# Reshaping a minibinder against TsaE

The target, tRNA threonylcarbamoyladenosine biosynthesis protein TsaE from the Terrabacteria group: MNSYQIRSKSADETMAFASRLAKQLQPGDVITLEGNLGAGKTTFTKGLAKGLDIKRTVNSPTFTIIKEYEGIYPLYHIDAYRLGDHEEDLGLDEYFEGDGITVVEWAKFIEDELPEEYINIQIRYTEDDGRFIELNPIGERFEKLCRELVE

The starting minibinder, 63 residues long: GPNILRIYYLHPRFIIVAIYYDDNDSDDPNNPDALRAFDSKGREIDVAGLATLDEVMALLDRQ

The two are predicted to dock like this:
Amino acid sequence: MNSYQIRSKSADETMAFASRLAKQLQPGDVITLEGNLGAGKTTFTKGLAKGLDIKRTVNSPTFTIIKEYEGIYPLYHIDAYRLGDHEEDLGLDEYFEGDGITVVEWAKFIEDELPEEYINIQIRYTEDDGRFIELNPIGERFEKLCRELVE
Amino acid sequence: GPNILRIYYLHPRFIIVAIYYDDNDSDDPNNPDALRAFDSKGREIDVAGLATLDEVMALLDRQ
């Protein structure tokens, strides 16, 4: 699979890109989101929410397992860090096959539960307070989506 | 309503749901509009009258 990158120079640009991505997503789609603390994961998620017409303030999950927001489609924001011992208790496959868009942080703890096709997104700092946003699609639909999104 | 937020928390034997309705733009576990708790069989545990996640966790610890 190919990898795609864009450069973002500001939080506004990160949010705008994420909003464009959100408008191409469909119910059942899953995104895994990675980055160091402060790299822009919350900014990216706010952009996704904006693209889904979510009106609530989106904050970083802390000690929470799942946040469910209402929008054009539901947005399910999952922090998988604490799920390692309890993943079956939550029925995660209902989210991945469900009616909304799922964003998973710390997905390495639930790799076996991820669908066969999804988008992995990594956000990294640049030297000038910017960000590189790397998109790693898994599956032919997401490959096409990511290619068109960055072109 | 179309602007409801639900936040799920884990207890070792229960799942807790904090609910924030349209006029409460918060995700503070000390200020939910409602708290509900369920056991592993999906049966609801009565946590009515408790206002915070900490209060619910303390009650569930005694179950």
């Amino acid at each position: 699979m190919n990898s795609y990158q864009i450069r973002s120079k500001s939080a506004d640009e990160t949010m705008a890109f994420a909003s464009r991505l959100a408008k191409q997503l469909q119910p059942g789609d899953v995104i895994t989101l990675e980055g160091n603390l402060g790299a822009g994961k919350t900014t990216f998620t706010k952009g996704l929410a904006k693209g889904l017409d979510i009106k609530r303030t989106v904050n970083s999950p802390t000690f929470t397992i799942i946040k469910e927001y209402e929008g054009i489609y539901p947005l399910y924001h999952i922090d998988a860090y604490r799920l390692g011992d309890h993943e079956e208790d939550l029925g995660l496959d209902e989210y991945f096959e469900g009616d909304g868009i799922t964003v998973v942080e710390w997905a390495k703890f639930i790799e076996d539960e991820l669908p066969e096709e999804y988008i992995n997104i990594q956000i990294r700092y640049t030297e000038d307070d910017g960000r590189f946003i790397e998109l790693n699609p898994i599956g032919e639909r997401f490959e096409k989506l990511c290619r068109e999104l960055v072109e | 309503g179309p602007n409801i937020l639900r936040i799920y928390y884990l207890h070792p034997r229960f799942i807790i749901v904090a609910i924030y309705y349209d006029d409460n733009d918060s995700d503070d576990p000390n200020n939910p509009d409602a708290l509900r708790a369920f056991d592993s069989k999906g049966r609801e545990i009565d946590v009515a009258g408790l206002a915070t996640l900490d209060e619910v966790m303390a009650l569930l610890d005694r179950q």

The binder's first strand pairs with the target strand running from Ile65 to Tyr69, while two binder loops meet the target loop around Arg56. All structures and changes in binding described here are computed, and none is measured. Each variant is made from the incumbent, the best design so far.

## 1. Positions 5 and 20

Problem: Binder Leu5 rests against target Arg56 and Tyr69, and binder Tyr20 grazes Arg56. What follows from changing leucine 5 to lysine and tyrosine 20 to aspartate?

Solution: The predicted effect is negative, so the starting design stays. The variant cannot be placed reliably on the target. Lysine may be repelled by Arg56, or aspartate may weaken the binder's second strand.

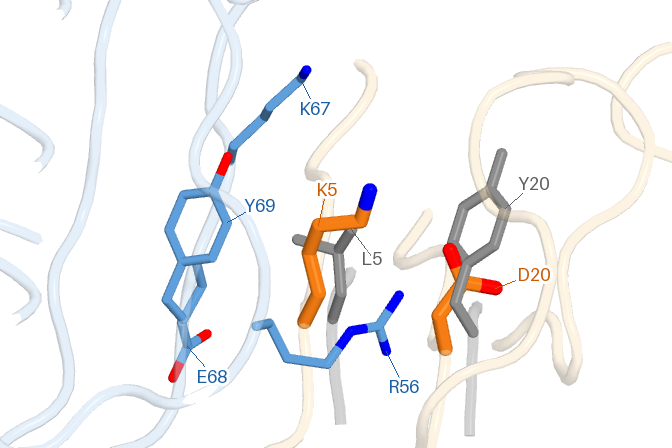
Leucine 5 to lysine and tyrosine 20 to aspartate, with old side chains gray, new ones orange, and target residues, including Arg56 and Tyr69, blue. Only one of the repeated predictions is pictured each time, with dashes for its possible hydrogen bonds; the discussion ignores those that don't recur across predictions.

## 2. Positions 2 and 21

Problem: Binder Pro2 brushes target Glu70, and the backbone of binder Tyr21 hydrogen-bonds to target Arg56. What about proline 2 to arginine with tyrosine 21 to tryptophan?

Solution: Predicted binding is about the same, and neither substitution is kept. Both contacts persist, and binder Asn3 and Tyr20 add hydrogen bonds to Arg56 without evident benefit. Arg2 forms no salt bridge with Glu70.

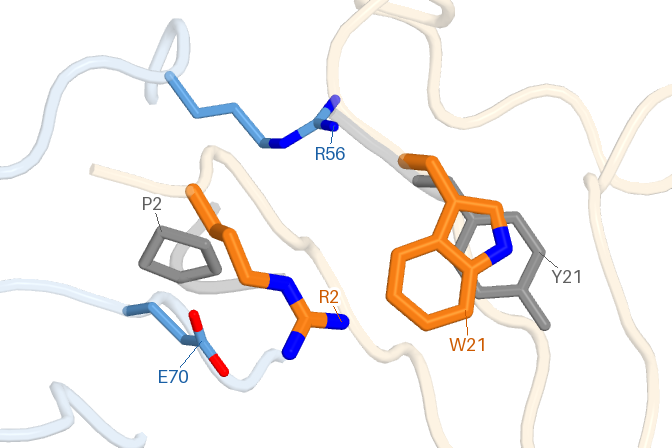
Proline 2 to arginine and tyrosine 21 to tryptophan, with target Arg56 and Glu70.

## 3. Position 7

Problem: Binder Ile7, in the first strand, lies against target Thr64 and Lys67. How does isoleucine 7 to threonine fare?

Solution: It is predicted to bind better and becomes the incumbent. Thr7 touches the same residues, so contacts alone do not explain the gain. Threonine keeps the branched shape that suits strands, and its hydroxyl may better match these polar neighbours.

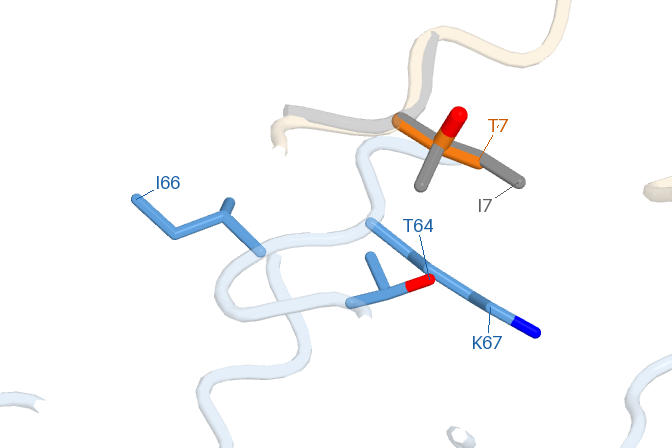
Isoleucine 7 to threonine beside target Thr64, Ile66 and Lys67.

## 4. Position 3

Problem: Binder loop residue Asn3 leans on target Lys55, and its backbone bonds to target Arg56. What does asparagine 3 to glycine do?

Solution: It comes out ahead in the prediction and is kept. The Arg56 bond survives, binder Pro2 settles against that arginine, and binder Ile4 gains a backbone hydrogen bond to target Glu70. Glycine's flexibility may let the loop fit more closely, outweighing the loss of the Lys55 contact and of binder Arg6's salt bridge to Glu70.

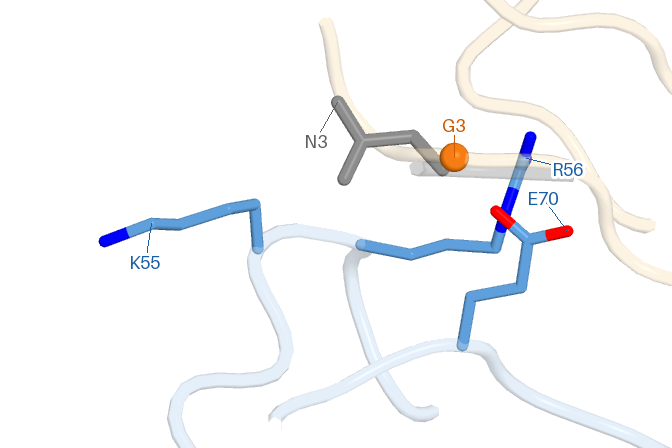
Asparagine 3 to glycine near target Lys55, Arg56 and Glu70.

## 5. Positions 4 and 21

Problem: Binder loop residues Ile4 and Tyr21 make backbone hydrogen bonds to target Glu70 and Arg56, respectively. What comes of isoleucine 4 to glutamate with tyrosine 21 to glutamine?

Solution: The pair is predicted to destabilize the complex and is dropped. Both bonds remain, but Glu4 sits near the likewise negative Glu70, making repulsion a plausible cause. Binder Asp25 also loses a hydrogen bond to target Thr57.

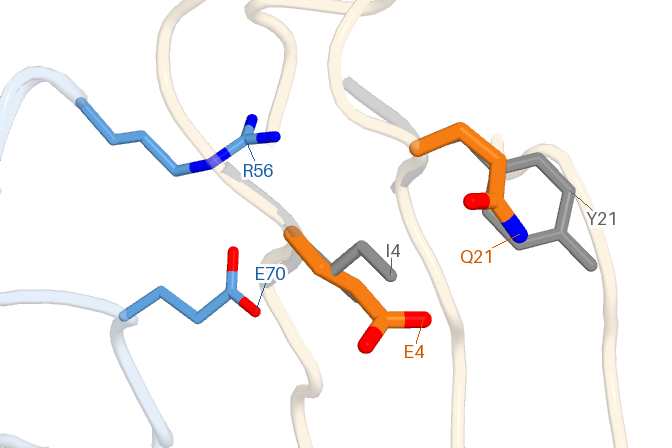
Isoleucine 4 to glutamate and tyrosine 21 to glutamine, with target Arg56 and Glu70.

## 6. Positions 3 and 27

Problem: Binder Gly3 bonds through its backbone to target Arg56, while binder Asp27 hydrogen-bonds to target Asn59 and forms a salt bridge with target Lys67. How do glycine 3 to tryptophan and aspartate 27 to serine fare together?

Solution: They are predicted to be severely damaging, and the incumbent stands. No dependable bound arrangement emerges. Tryptophan may crowd the loop, and serine lacks the charge to pair with Lys67, but their effects cannot be separated.

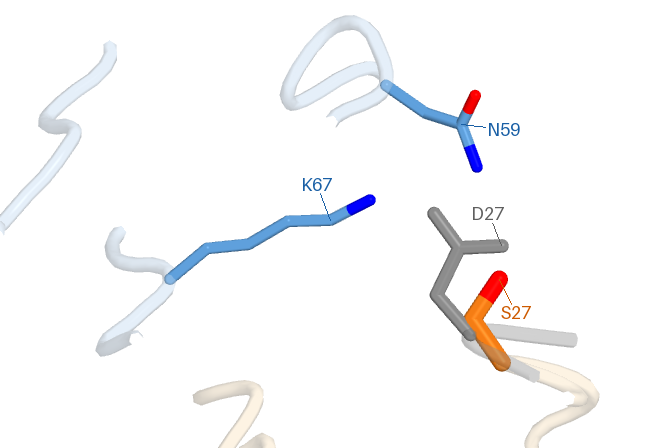
Aspartate 27 to serine beside target Asn59 and Lys67.

## 7. Position 21

Problem: Binder Tyr21 reaches target Arg56 through its backbone. What is the effect of tyrosine 21 to aspartate alone?

Solution: It is predicted to be tolerated, with essentially no change, and is not adopted. The backbone bond holds, suggesting that this side chain matters little and that Glu4 is the likelier culprit in variant 5.

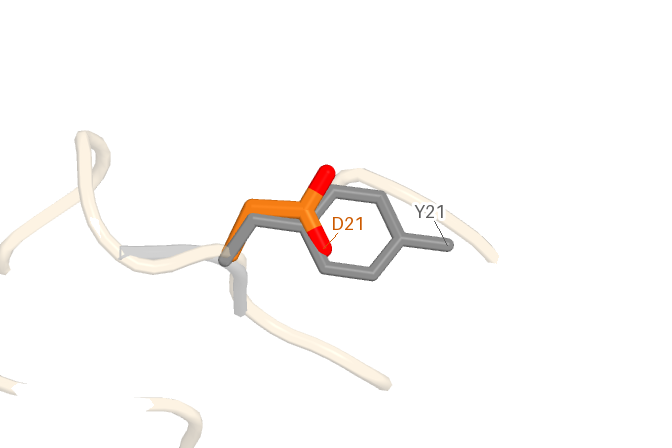
Tyrosine 21 to aspartate, with no target residue near enough to draw.

## 8. Positions 8 and 12

Problem: Binder Tyr8 pairs its backbone with target Ile65 and Ile66, lies against both, and hydrogen-bonds to target Glu68. Binder Pro12 skims target His86. What happens with tyrosine 8 to lysine and proline 12 to arginine?

Solution: The predicted effect is positive, and both are carried forward. Lys8 keeps the isoleucine contacts, forms a salt bridge with Glu68 and hydrogen-bonds to target Tyr95, although binder Asp25 lets go of target Thr57. Arg12 makes no lasting contact, so lysine's long stem and charged tip offer the likelier explanation, though no variant isolates it.

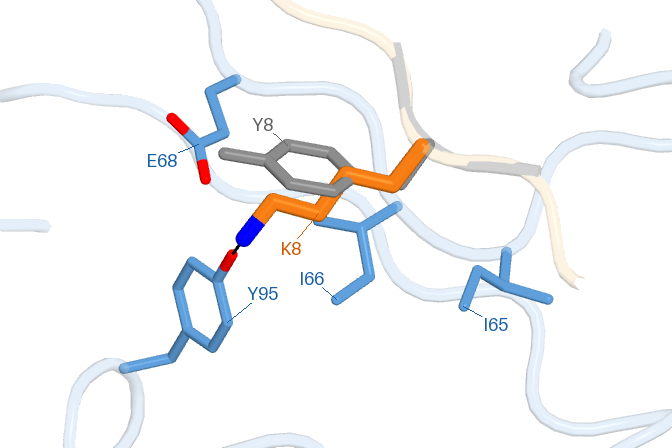
Tyrosine 8 to lysine among target Ile65, Ile66, Glu68 and Tyr95.

## 9. Positions 3 and 26

Problem: The backbones of binder Gly3 and Ser26 both hydrogen-bond to target Arg56. What results from glycine 3 to asparagine with serine 26 to aspartate?

Solution: This variant falls far behind in the prediction and is discarded. Asn3 regains target Lys55, but the contacts that binder Pro2 and Ile4 acquire in variant 4 disappear. Asp26 loses the bond to Arg56, and binder Ile15 leaves target Leu90. Disturbing both loops around Arg56 may explain the size of the drop.

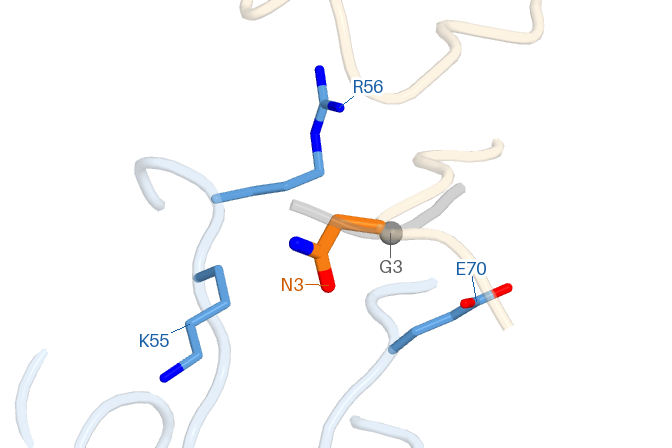
Glycine 3 to asparagine near target Lys55, Arg56 and Glu70.

## 10. Positions 25 and 54

Problem: Binder Asp25 now forms a salt bridge with target Arg56, while Asp54, in the binder's helix, has no persistent target contact. What about aspartate 25 to proline with aspartate 54 to alanine?

Solution: The pair is predicted to be advantageous and joins the incumbent. Pro25 trades the salt bridge for a backbone hydrogen bond to Arg56, and Ala54 stays off the interface. Proline may hold the loop in a suitable shape, though alanine could also help by steadying the helix.

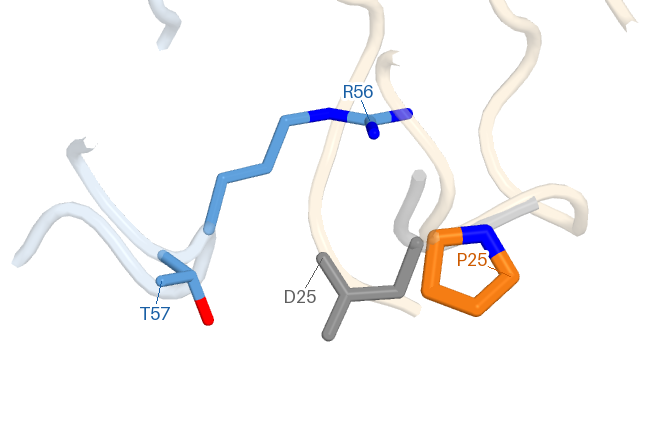
Aspartate 25 to proline beside target Arg56 and Thr57.

## 11. Position 27

Problem: Binder loop residue Asp27 engages target Asn59 and Lys67. How does aspartate 27 to valine compare?

Solution: It is predicted to bind worse, so aspartate stays. Val27 only grazes target Thr57 and Asn59. A nonpolar side chain can supply neither the hydrogen bond nor the salt bridge, which probably accounts for the loss.

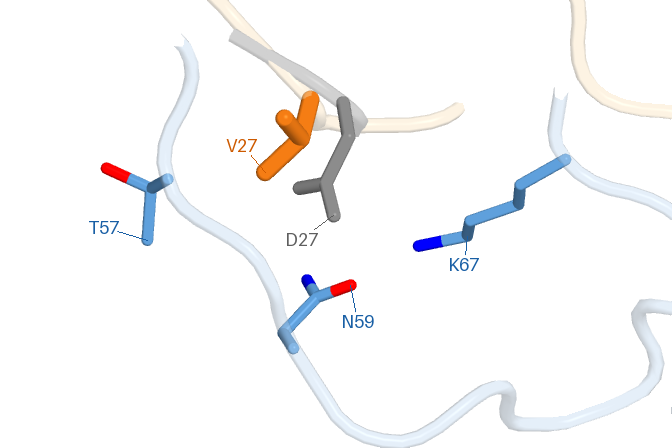
Aspartate 27 to valine near target Thr57, Asn59 and Lys67.

## 12. Positions 5 and 12

Problem: Binder Leu5 sits against target Arg56 and Tyr69, and binder Arg12 just reaches target Glu88. What follows from leucine 5 to tyrosine with arginine 12 to histidine?

Solution: The predicted effect is strongly negative, and both are rejected. The binder's placement becomes too uncertain to read contacts from. A tyrosine ring may be too bulky for leucine's space, though histidine could share the blame.

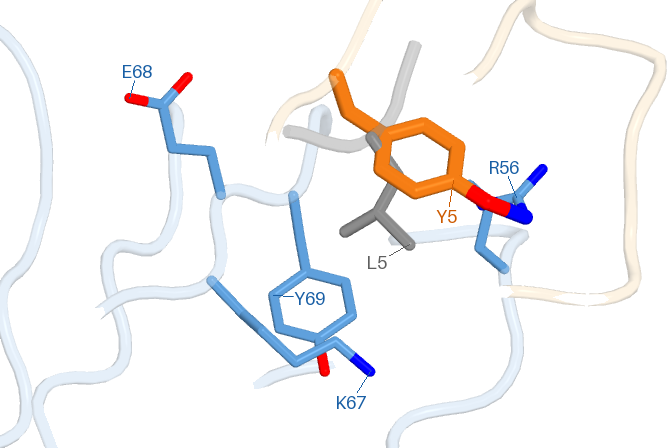
Leucine 5 to tyrosine with target Arg56, Lys67, Glu68 and Tyr69.

## 13. Position 48

Problem: Binder Ala48 lies in a loop with no regular target contact. What does alanine 48 to glutamate do?

Solution: It comes out about level in the prediction, leaving the incumbent in place. Glu48 also finds no target partner, which probably explains why the added charge matters little.

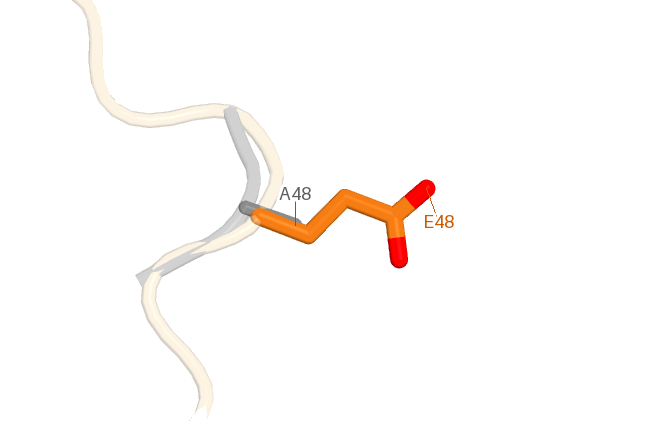
Alanine 48 to glutamate, with no target residue close enough to show.

## 14. Position 5

Problem: Leu5, in the binder's first strand, contacts target Arg56 and Tyr69. What is the effect of leucine 5 to isoleucine?

Solution: The substitution is predicted to destabilize the complex, so leucine remains. Ile5 keeps both neighbours and adds target Lys67, so lost contacts are not the explanation. Isoleucine branches nearer the backbone and may fit less comfortably, consistent with a preference for leucine in variants 1 and 12.

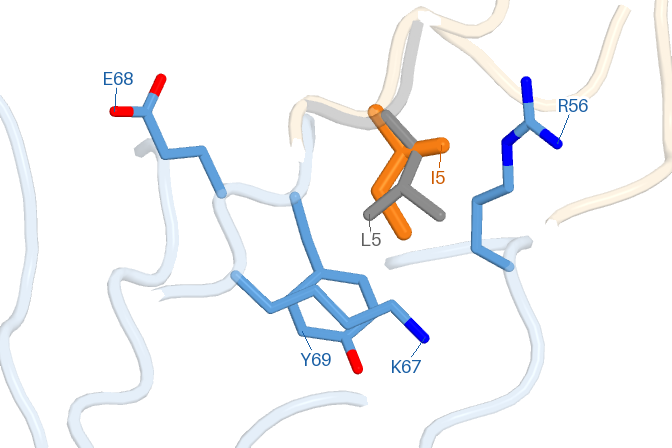
Leucine 5 to isoleucine with target Arg56, Lys67, Glu68 and Tyr69.

## 15. Positions 9 and 13

Problem: Binder Tyr9 covers target Phe63 and Thr64, and binder Arg13 brushes target Glu88. How do tyrosine 9 to arginine and arginine 13 to methionine fare?

Solution: The variant is predicted to bind far worse and is set aside. The binder docks differently, with Arg9 making no sustained contact and Met13 lying against target Leu83 and His86. Losing the aromatic ring may loosen the first strand, while methionine may favor the other placement.

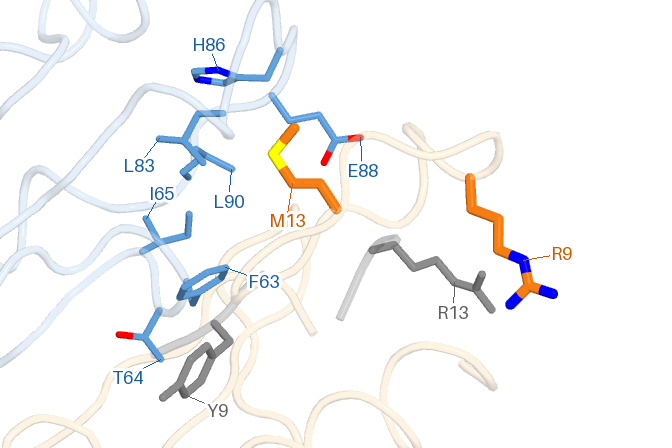
Tyrosine 9 to arginine and arginine 13 to methionine, with target residues including Phe63, Thr64, Leu83 and His86.

## 16. Positions 20 and 25

Problem: Binder Tyr20 and Pro25 each offer a backbone hydrogen bond to target Arg56. What comes of tyrosine 20 to phenylalanine with proline 25 to valine?

Solution: The pair comes out behind in the prediction and is not kept. Phe20 retains its bond, whereas Val25 hardly reaches Arg56. This fits a loop-shaping role for proline, although the missing tyrosine hydroxyl may also matter.

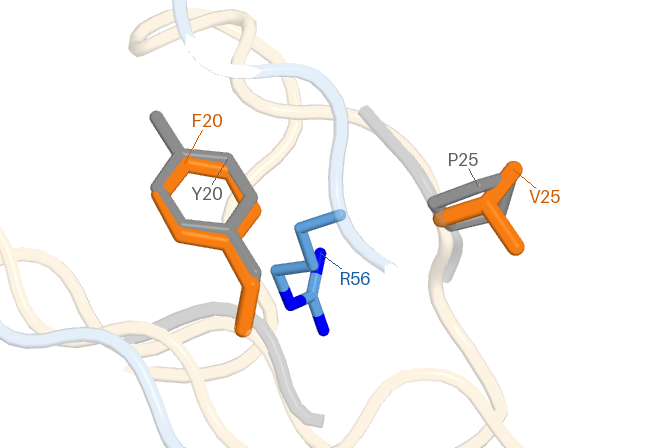
Tyrosine 20 to phenylalanine and proline 25 to valine around target Arg56.

## What the predictions favor

The best design overall is variant 10: GPGILRTKYLHRRFIIVAIYYDDNPSDDPNNPDALRAFDSKGREIDVAGLATLAEVMALLDRQ

It carries Gly3, Thr7, Lys8, Arg12, Pro25 and Ala54. It is predicted to bind far better than the starting design, and its interface is modelled with confidence.

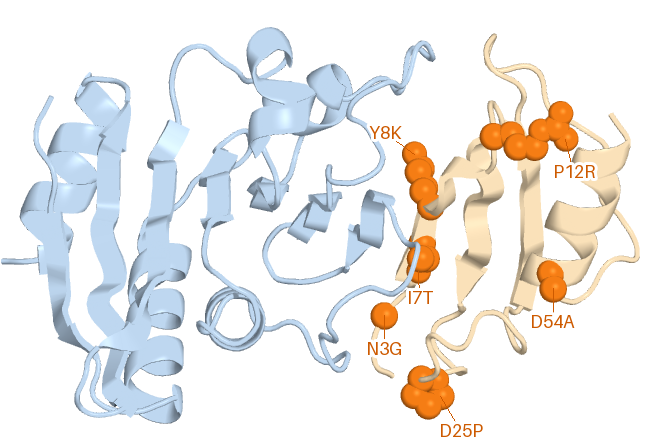
The final complex, with the target pale blue, the binder pale orange and side chains that differ from the start as orange spheres.

The predictions favor a binder strand paired backbone to backbone with target Ile65, Ile66 and Glu68. Along it, they prefer leucine at position 5 against target Arg56 and Tyr69, and a small, polar threonine at 7. Paired substitutions also point to lysine at 8, reaching target Glu68 and Tyr95, and an aromatic ring at 9 over target Phe63.

Around target Arg56, the favored binder loops offer backbone hydrogen bonds, apparently helped by flexible glycine at 3 and perhaps by rigid proline at 25. Position 27 is best served by an acidic side chain facing target Asn59 and Lys67, while positions 21 and 48 tolerate change.

The predictions argue against replacing binder Leu5, even with its isomer, or removing the charge at 27. Less certainly, they discourage enlarging position 3, placing an acid at 4 beside target Glu70, and making loop substitutions that cost a backbone bond to target Arg56.